The target is Extracellular matrix regulatory protein A.

Target sequence: MTIKLINIGFGNIISANRMISIVSPESAPIKRMIQDARDRGMLIDATYGRRTRAVVVMDSDHIILSAVQPETVAHRLSVKEEIMDEGQG

Starting minibinder: SNADQIYAFKAQLEEMIRQLEEAKKREPSDSVDAAIIILKSAASHFGKVAAGGPDPDQVELLRGMLGRARRLFERTMREVAAAMQ

This is the structural model for those sequences.
């Protein structure tokens, strides 16, 4: 059982093993989902005051806001040699 | 093959999306709209991983993500059913 950890900016590390998906914050349904999570105390703001660029949806109904672009987070999720690169040629 | 397994996972996401789209026609809801966006993004990611020569660890990671996506789908469908009562 492999645990994969992903940096979502400012040293904030999350478990990919708990993620459902990463989406843009731009659409109305996602903005309403974010507000609903905030109202229920299920919102984690990891932007450090910067503009939200990615919305990470977790299996615990927690929503995590990140200032790292969605494509960057998705790439980090996809690679097995991302930040902890083992010298791949 | 690992790619074949991930494509099978992606197909399950697409079926859930189809059911959400049908539910939307009967009972429009913000939760259904959000779930569709979330699952479509997951399906797109699965397709990219499958195309990139995935290894067994990636298959297991995506199998886990599929399971979590299914739980979101099931909860969303329950919320739709509750809203109709």
């Amino acid at each position: 059982m492999t645990i994969k950890l992903i940096n979502i900016g400012f040293g904030n590390i999350i478990s990919a093993n708990r993620m459902i998906s990463i989406v843009s914050p731009e659409s109305a349904p996602i903005k309403r989902m974010i507000q609903d999570a905030r109202d229920r105390g299920m919102l984690i703001d990891a932007t450090y005051g910067r503009r939200t660029r990615a919305v990470v949806v977790m299996d615990s109904d927690h929503i995590i806001l990140s200032a790292v672009q969605p494509e960057t987070v998705a790439h980090r999720l996809s690679v097995k040699e991302e930040i902890m690169d083992e010298g791949q040629g | 093959s690992n790619a074949d397994q991930i494509y099978a996972f992606k197909a399950q996401l697409e079926e859930m999306i189809r059911q959400l789209e049908e539910a939307k026609k009967r009972e429009p809801s913000d939760s259904v709209d959000a779930a569709i966006i979330i699952l479509k993004s997951a399906a797109s990611h699965f397709g990219k991983v499958a195309a990139g020569g995935p290894d067994p660890d990636q298959v297991e990671l995506l199998r886990g993500m599929l399971g979590r996506a299914r739980r979101l789908f099931e909860r969303t469908m329950r919320e739709v059913a509750a809203a109709m009562q």

All structures and affinity changes here are a computer model's predictions, not measurements.

## Positions 38 and 65

What do I38->V and M65->L do to the binder? They are expected to reduce affinity. V38 keeps isoleucine's contacts with target S21 and V57, but residue 65 shifts from target L77 to I20. Binder A42 and Q58 also lose hydrogen bonds. The starting design remains the running best.

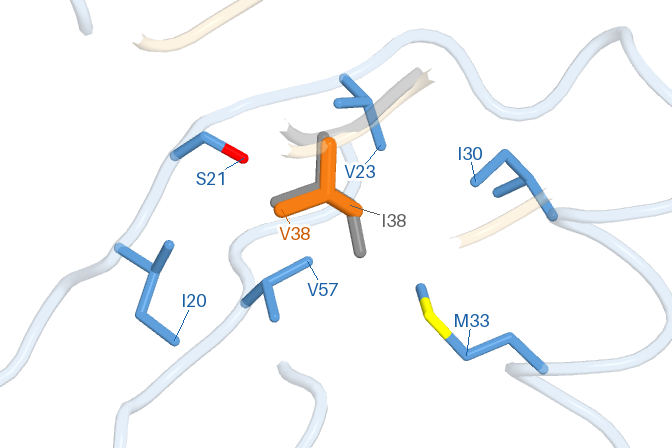
I38->V near target S21 and V57, with the old side chain gray, the new one orange and target residues blue. Throughout, dashed lines are the polar contacts of just the one model drawn; the text goes by what most predictions agree on, which may be fewer bonds.

## Positions 37 and 75

How does I37->S with R75->M fare? Expected affinity falls sharply, and the variant is dropped. The model cannot place it reliably, perhaps because it gives up both I37's nonpolar fit against target V23, P29 and I30 and R75's salt bridge to target D61.

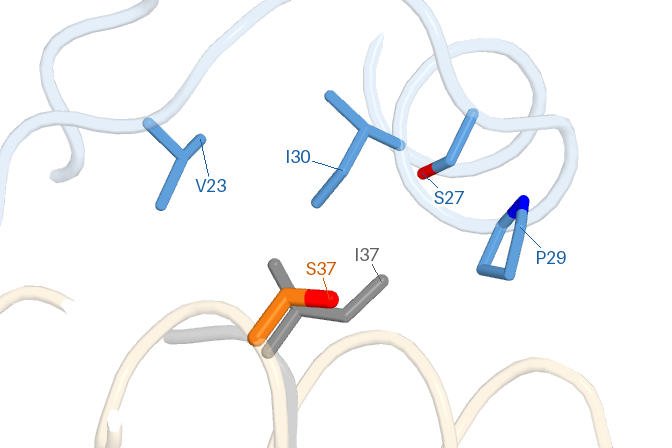
I37->S beside target V23, P29 and I30.

## Positions 30 and 61

What about D30->N and L61->Y? Predicted affinity hardly moves, so neither is kept. N30 trades a salt bridge to target R32 for hydrogen bonds to R32 and P29. Y61 leaves target K4 but hydrogen-bonds to A16's backbone, so gains may offset losses.

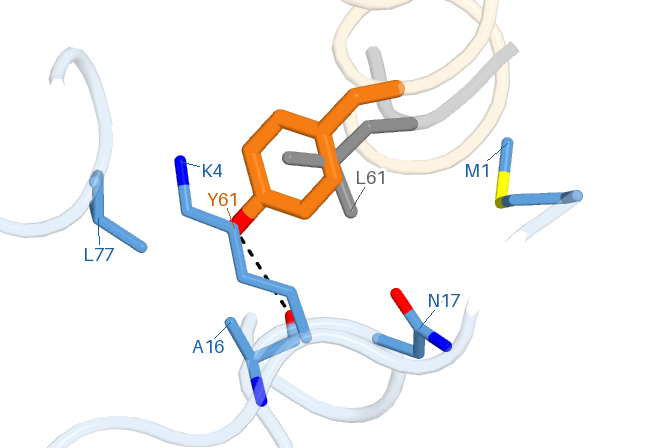
L61->Y with target K4, A16 and L77.

## Positions 33 and 55

And D33->Y with D55->E? The pair is expected to reduce affinity and is discarded. Y33 rests on target P29 as aspartate did, while E55, though equally charged, loses the salt bridge to target K80. Side-chain length may matter in this binder loop.

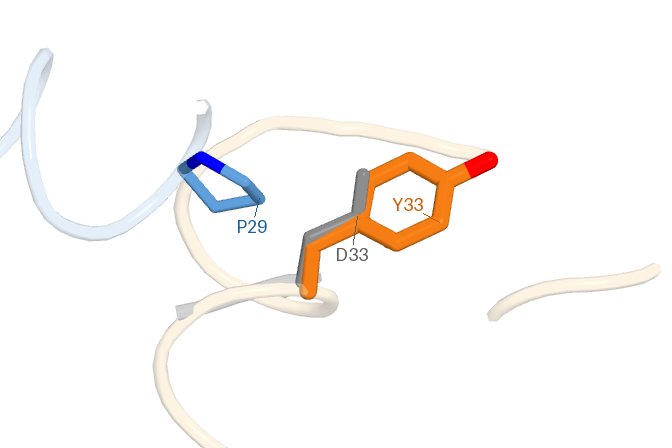
D33->Y next to target P29.

## Positions 49 and 61

Do V49->N and L61->I make a difference? Affinity is expected to stay about level, and the running best stands. V49 only grazed target S78. I61 keeps target K4 but releases A16 and L77, suggesting that leucine's particular fit is dispensable.

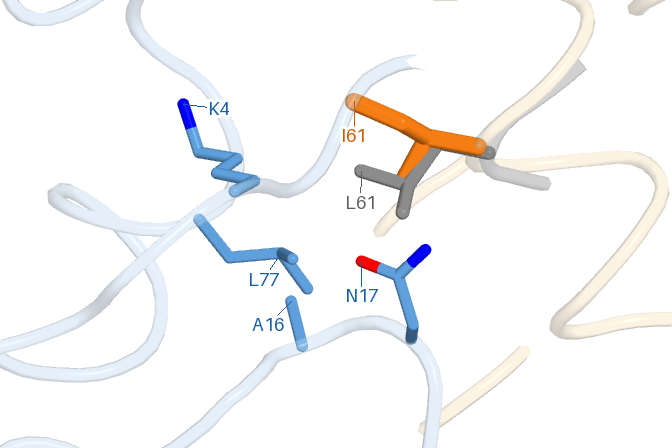
I61 from L61->I, near target K4, A16 and L77.

## Positions 57 and 75

What follows from D57->N and R75->A? Little change in affinity is expected, and neither carries forward. Alanine cannot bridge to target D61, but N57 hydrogen-bonds to target T2, and binder G53 and Q58 engage target K80, possibly compensating.

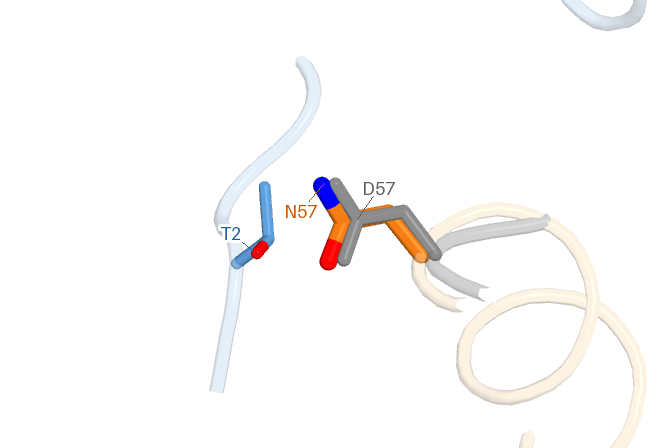
D57->N beside target T2.

## Positions 34 and 75

What if R75->A comes with A34->T instead? This variant is expected to reduce affinity and is set aside. T34 leans on target M33, where alanine brushed P29, I30 and M33. The bridge to target D61 goes again, this time without new hydrogen bonds.

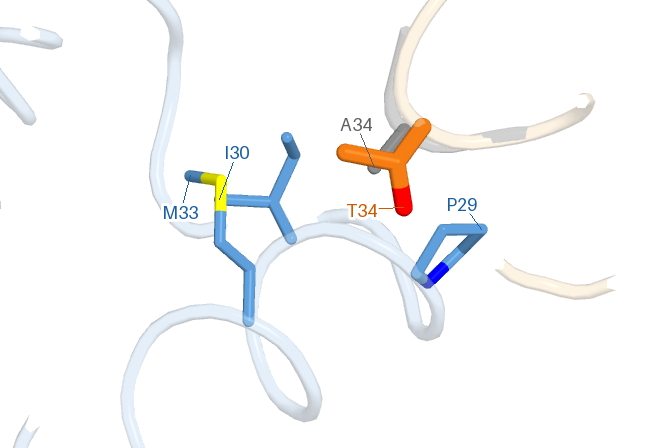
A34->T among target P29, I30 and M33.

## Positions 37 and 68

How do I37->F and R68->L work out? A large reduction in affinity is expected, with no dependable binding position, so both go. Phenylalanine may crowd I37's site, and leucine cannot reproduce R68's hydrogen bonds to the target backbone at A16, N17 and M19.

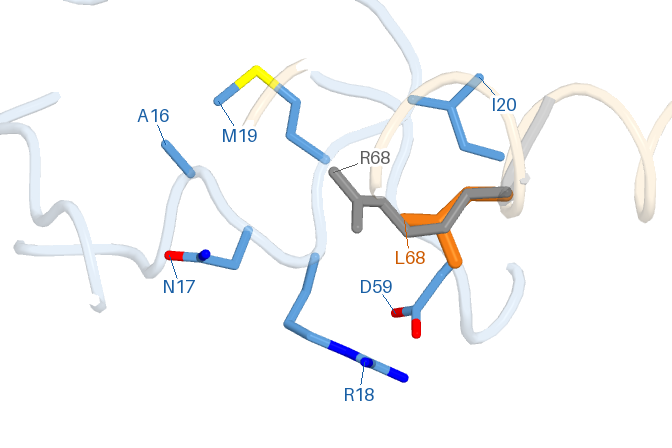
R68->L near target A16, N17, M19 and D59.

## Positions 41 and 68

What happens with S41->N and R68->S? Predicted affinity declines, leaving the running best unchanged. N41 touches target V23 but lacks serine's hydrogen bond to the I22 backbone. Short S68 bonds to target D59 and abandons arginine's backbone network. A new bridge from binder R71 to D59 apparently cannot compensate.

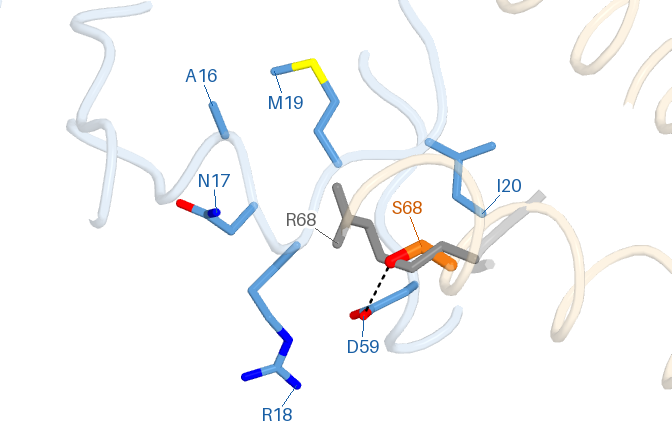
R68->S near target A16, N17, M19 and D59.

## Positions 61 and 72

Where do L61->E and L72->G lead? They are expected to reduce affinity and are not adopted. E61 forms a salt bridge with target K4 but leaves A16 and L77. Glycine removes the side chain covering target I20 and may loosen the binder's third helix.

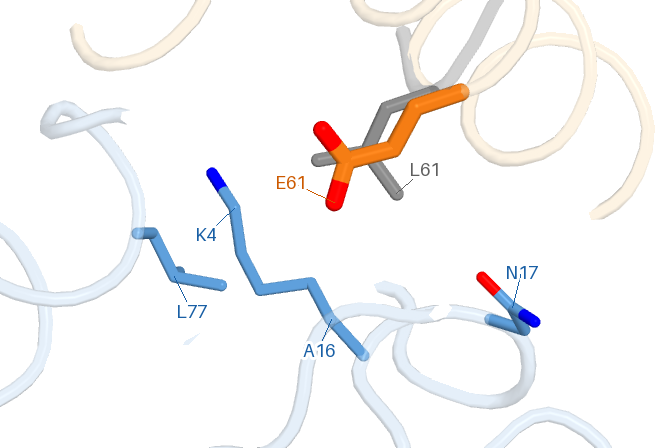
L61->E with target K4, A16 and L77.

## Positions 41 and 75

What comes of S41->D and R75->Y? Expected affinity drops steeply, the model finds no convincing complex, and the variant is rejected. Aspartate may put an unwelcome charge where serine bonded to target I22's backbone, while tyrosine offers target D61 no positive partner.

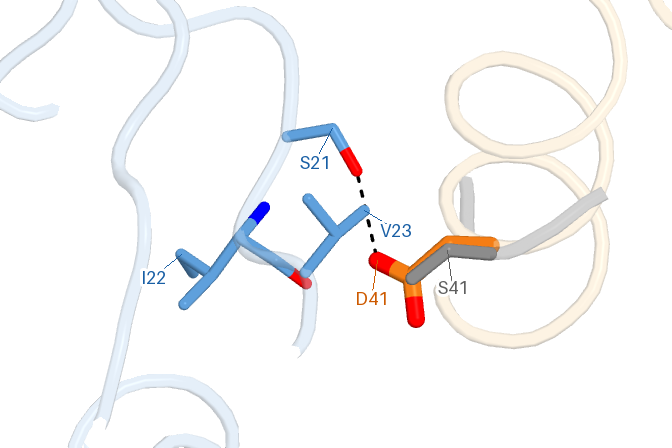
S41->D beside target S21, I22 and V23.

## Positions 61 and 80

How about L61->Q with V80->L? This pair is expected to enhance affinity and becomes the running best. Q61 stays against target L77 while letting go of K4 and A16. Residue 80 has no lasting target contact before or after, so the contacts leave the gain unexplained.

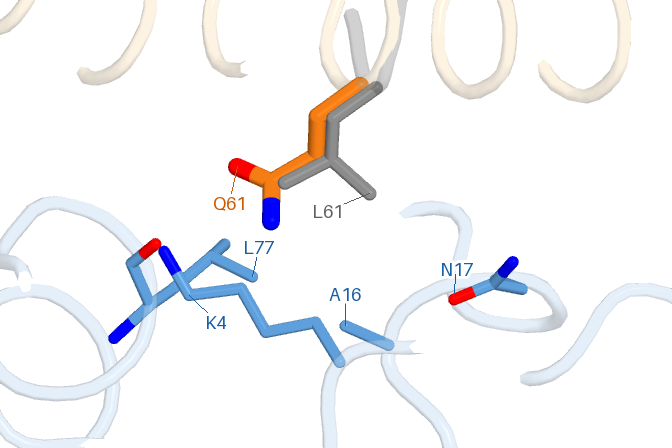
L61->Q with target K4, A16 and L77.

## Positions 69 and 71

What do A69->Y and R71->I bring? They are expected to reduce affinity greatly and are dropped. The original residues only skimmed target I20 and D59, respectively, yet the variant cannot be placed with confidence. Tyrosine may need more room than alanine's position allows.

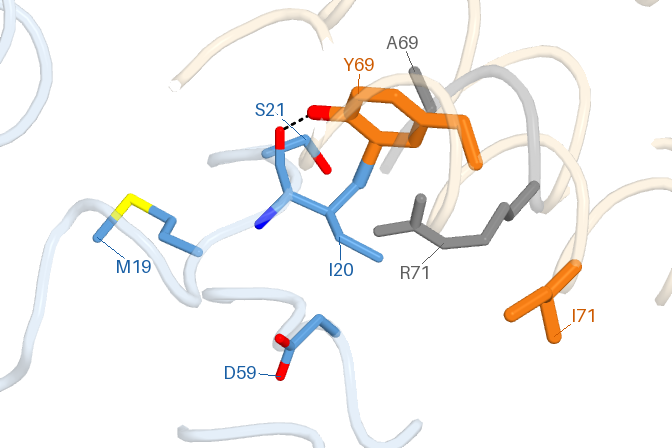
A69->Y and R71->I near target I20 and D59.

## Positions 33 and 75

How does D33->L combine with R75->M? Lower affinity is expected, so the running best holds. L33 simply keeps the contact with target P29. Uncharged M75 only brushes target D61, making the lost salt bridge a plausible cause.

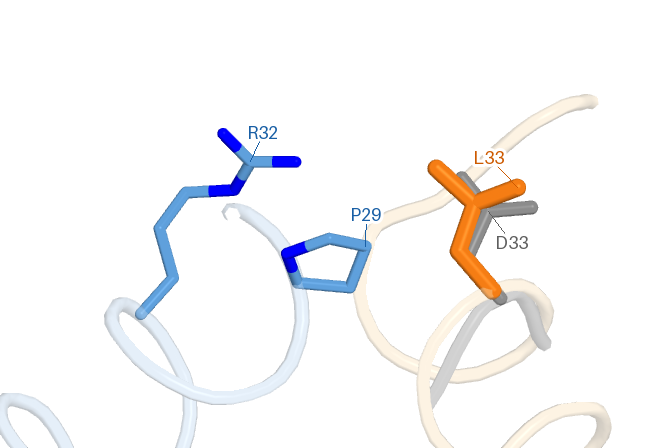
D33->L beside target P29 and R32.

## Positions 38 and 57

What is the effect of I38->K and D57->H? Predicted affinity plunges, with no trustworthy binding arrangement, and neither is retained. D57 had no persistent target contact, whereas I38 lay against target M33 and V57, a greasy site where lysine's charge probably fits badly.

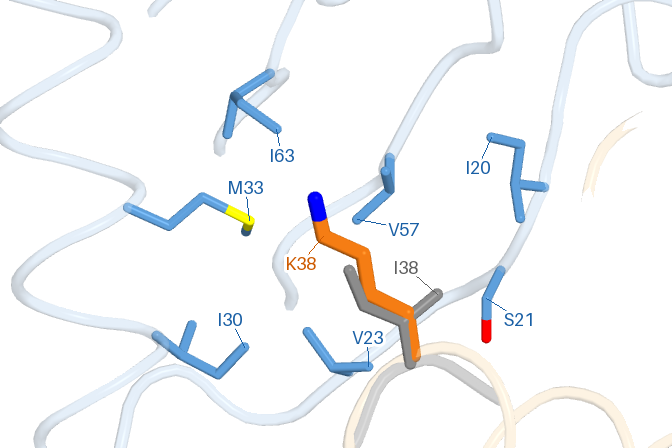
I38->K near target M33 and V57, with the variant overlaid on the earlier design's pose.

## Positions 44 and 72

What happens under S44->A and L72->R? The variant is expected to enhance affinity and takes over as the running best. Residue 44 makes no regular target contact either way, though alanine generally favors helices. R72 covers target I20 as leucine did, and its charge may suit nearby target D61. Binder S41 loses a hydrogen bond to target S21.

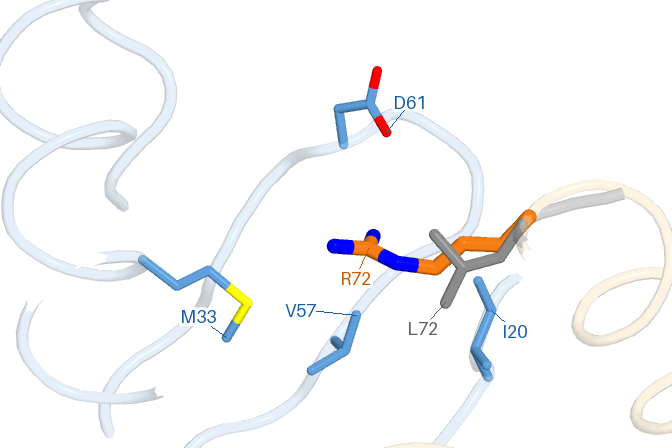
L72->R with target I20 and D61.

## Positions 35 and 38

And A35->M with I38->L? Expected affinity rises, and both join the running best. Residue 35 stays clear of the target. L38 preserves the backbone hydrogen bond to target S21 and the contacts with M33 and V57, and now also nestles against S21 and V23, suggesting a fuller fit.

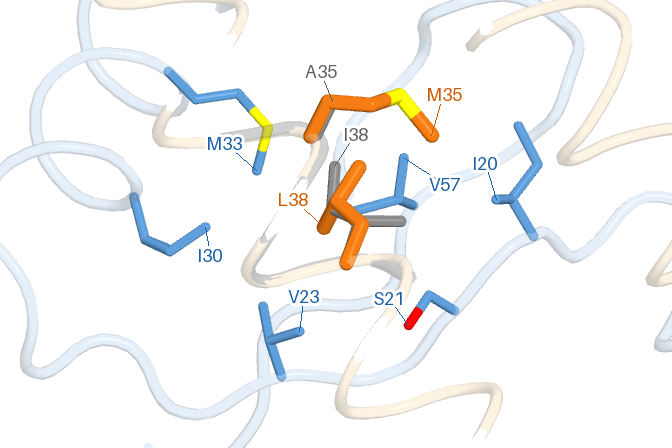
I38->L and A35->M, with target S21, V23, M33 and V57.

## Positions 37 and 65

What about I37->Q with M65->L? These substitutions are expected to reduce affinity substantially and are discarded. Q37 hydrogen-bonds to target S27 and still touches I30, but leaves V23 and P29, probably a poor trade. L65 again moves from target L77 to I20, and binder Q61 loses its hydrogen bond to L77's backbone.

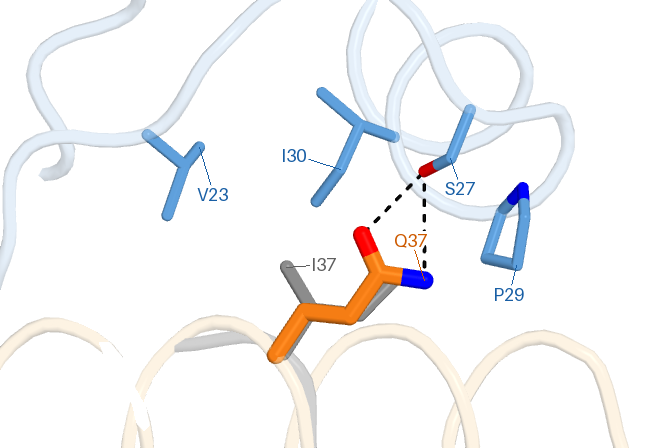
I37->Q among target V23, S27, P29 and I30.

## What the target wants

The best design overall carries A35->M, I38->L, S44->A, L61->Q, L72->R and V80->L, and its predicted affinity is far above the starting design's.

Final sequence: SNADQIYAFKAQLEEMIRQLEEAKKREPSDSVDAMIILLKSAAAHFGKVAAGGPDPDQVEQLRGMLGRARRRFERTMRELAAAMQ

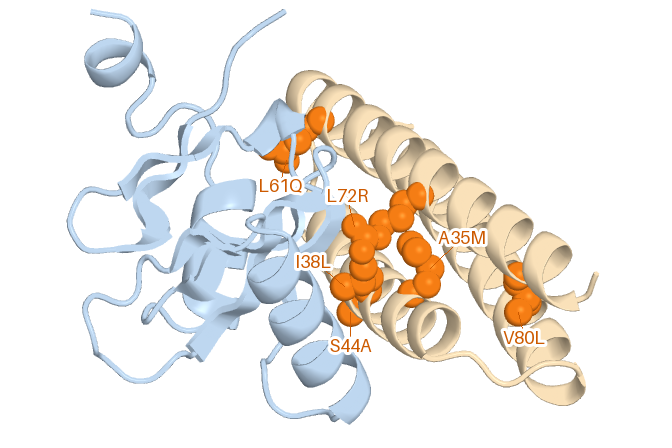
The final complex, target pale blue and binder pale orange, with side chains changed from the start as orange spheres.

Substitutions came in pairs, so individual roles are inferred. On the binder's second helix, the predictions favor medium-sized nonpolar side chains: I37 against target V23, P29 and I30, and L38 against target V23, M33 and V57. Beside them, small, neutral S41 hydrogen-bonds to target I22's backbone.

On the third helix, they favor long side chains. R68 bonds to the target backbone at A16, N17 and M19. R72 covers target I20 and, in the final design, joins R75 in bridging to target D61. M65 and Q61 meet target L77, though position 61 tolerates several residues. Binder D30 and D55 add salt bridges to target R32 and K80.

The predictions argue against polar or aromatic residues at binder position 37, charge at 38 or 41, leucine at 65, bulk at 69 and replacing R68. Losing R75 looks costly too, unless other contacts make up for it.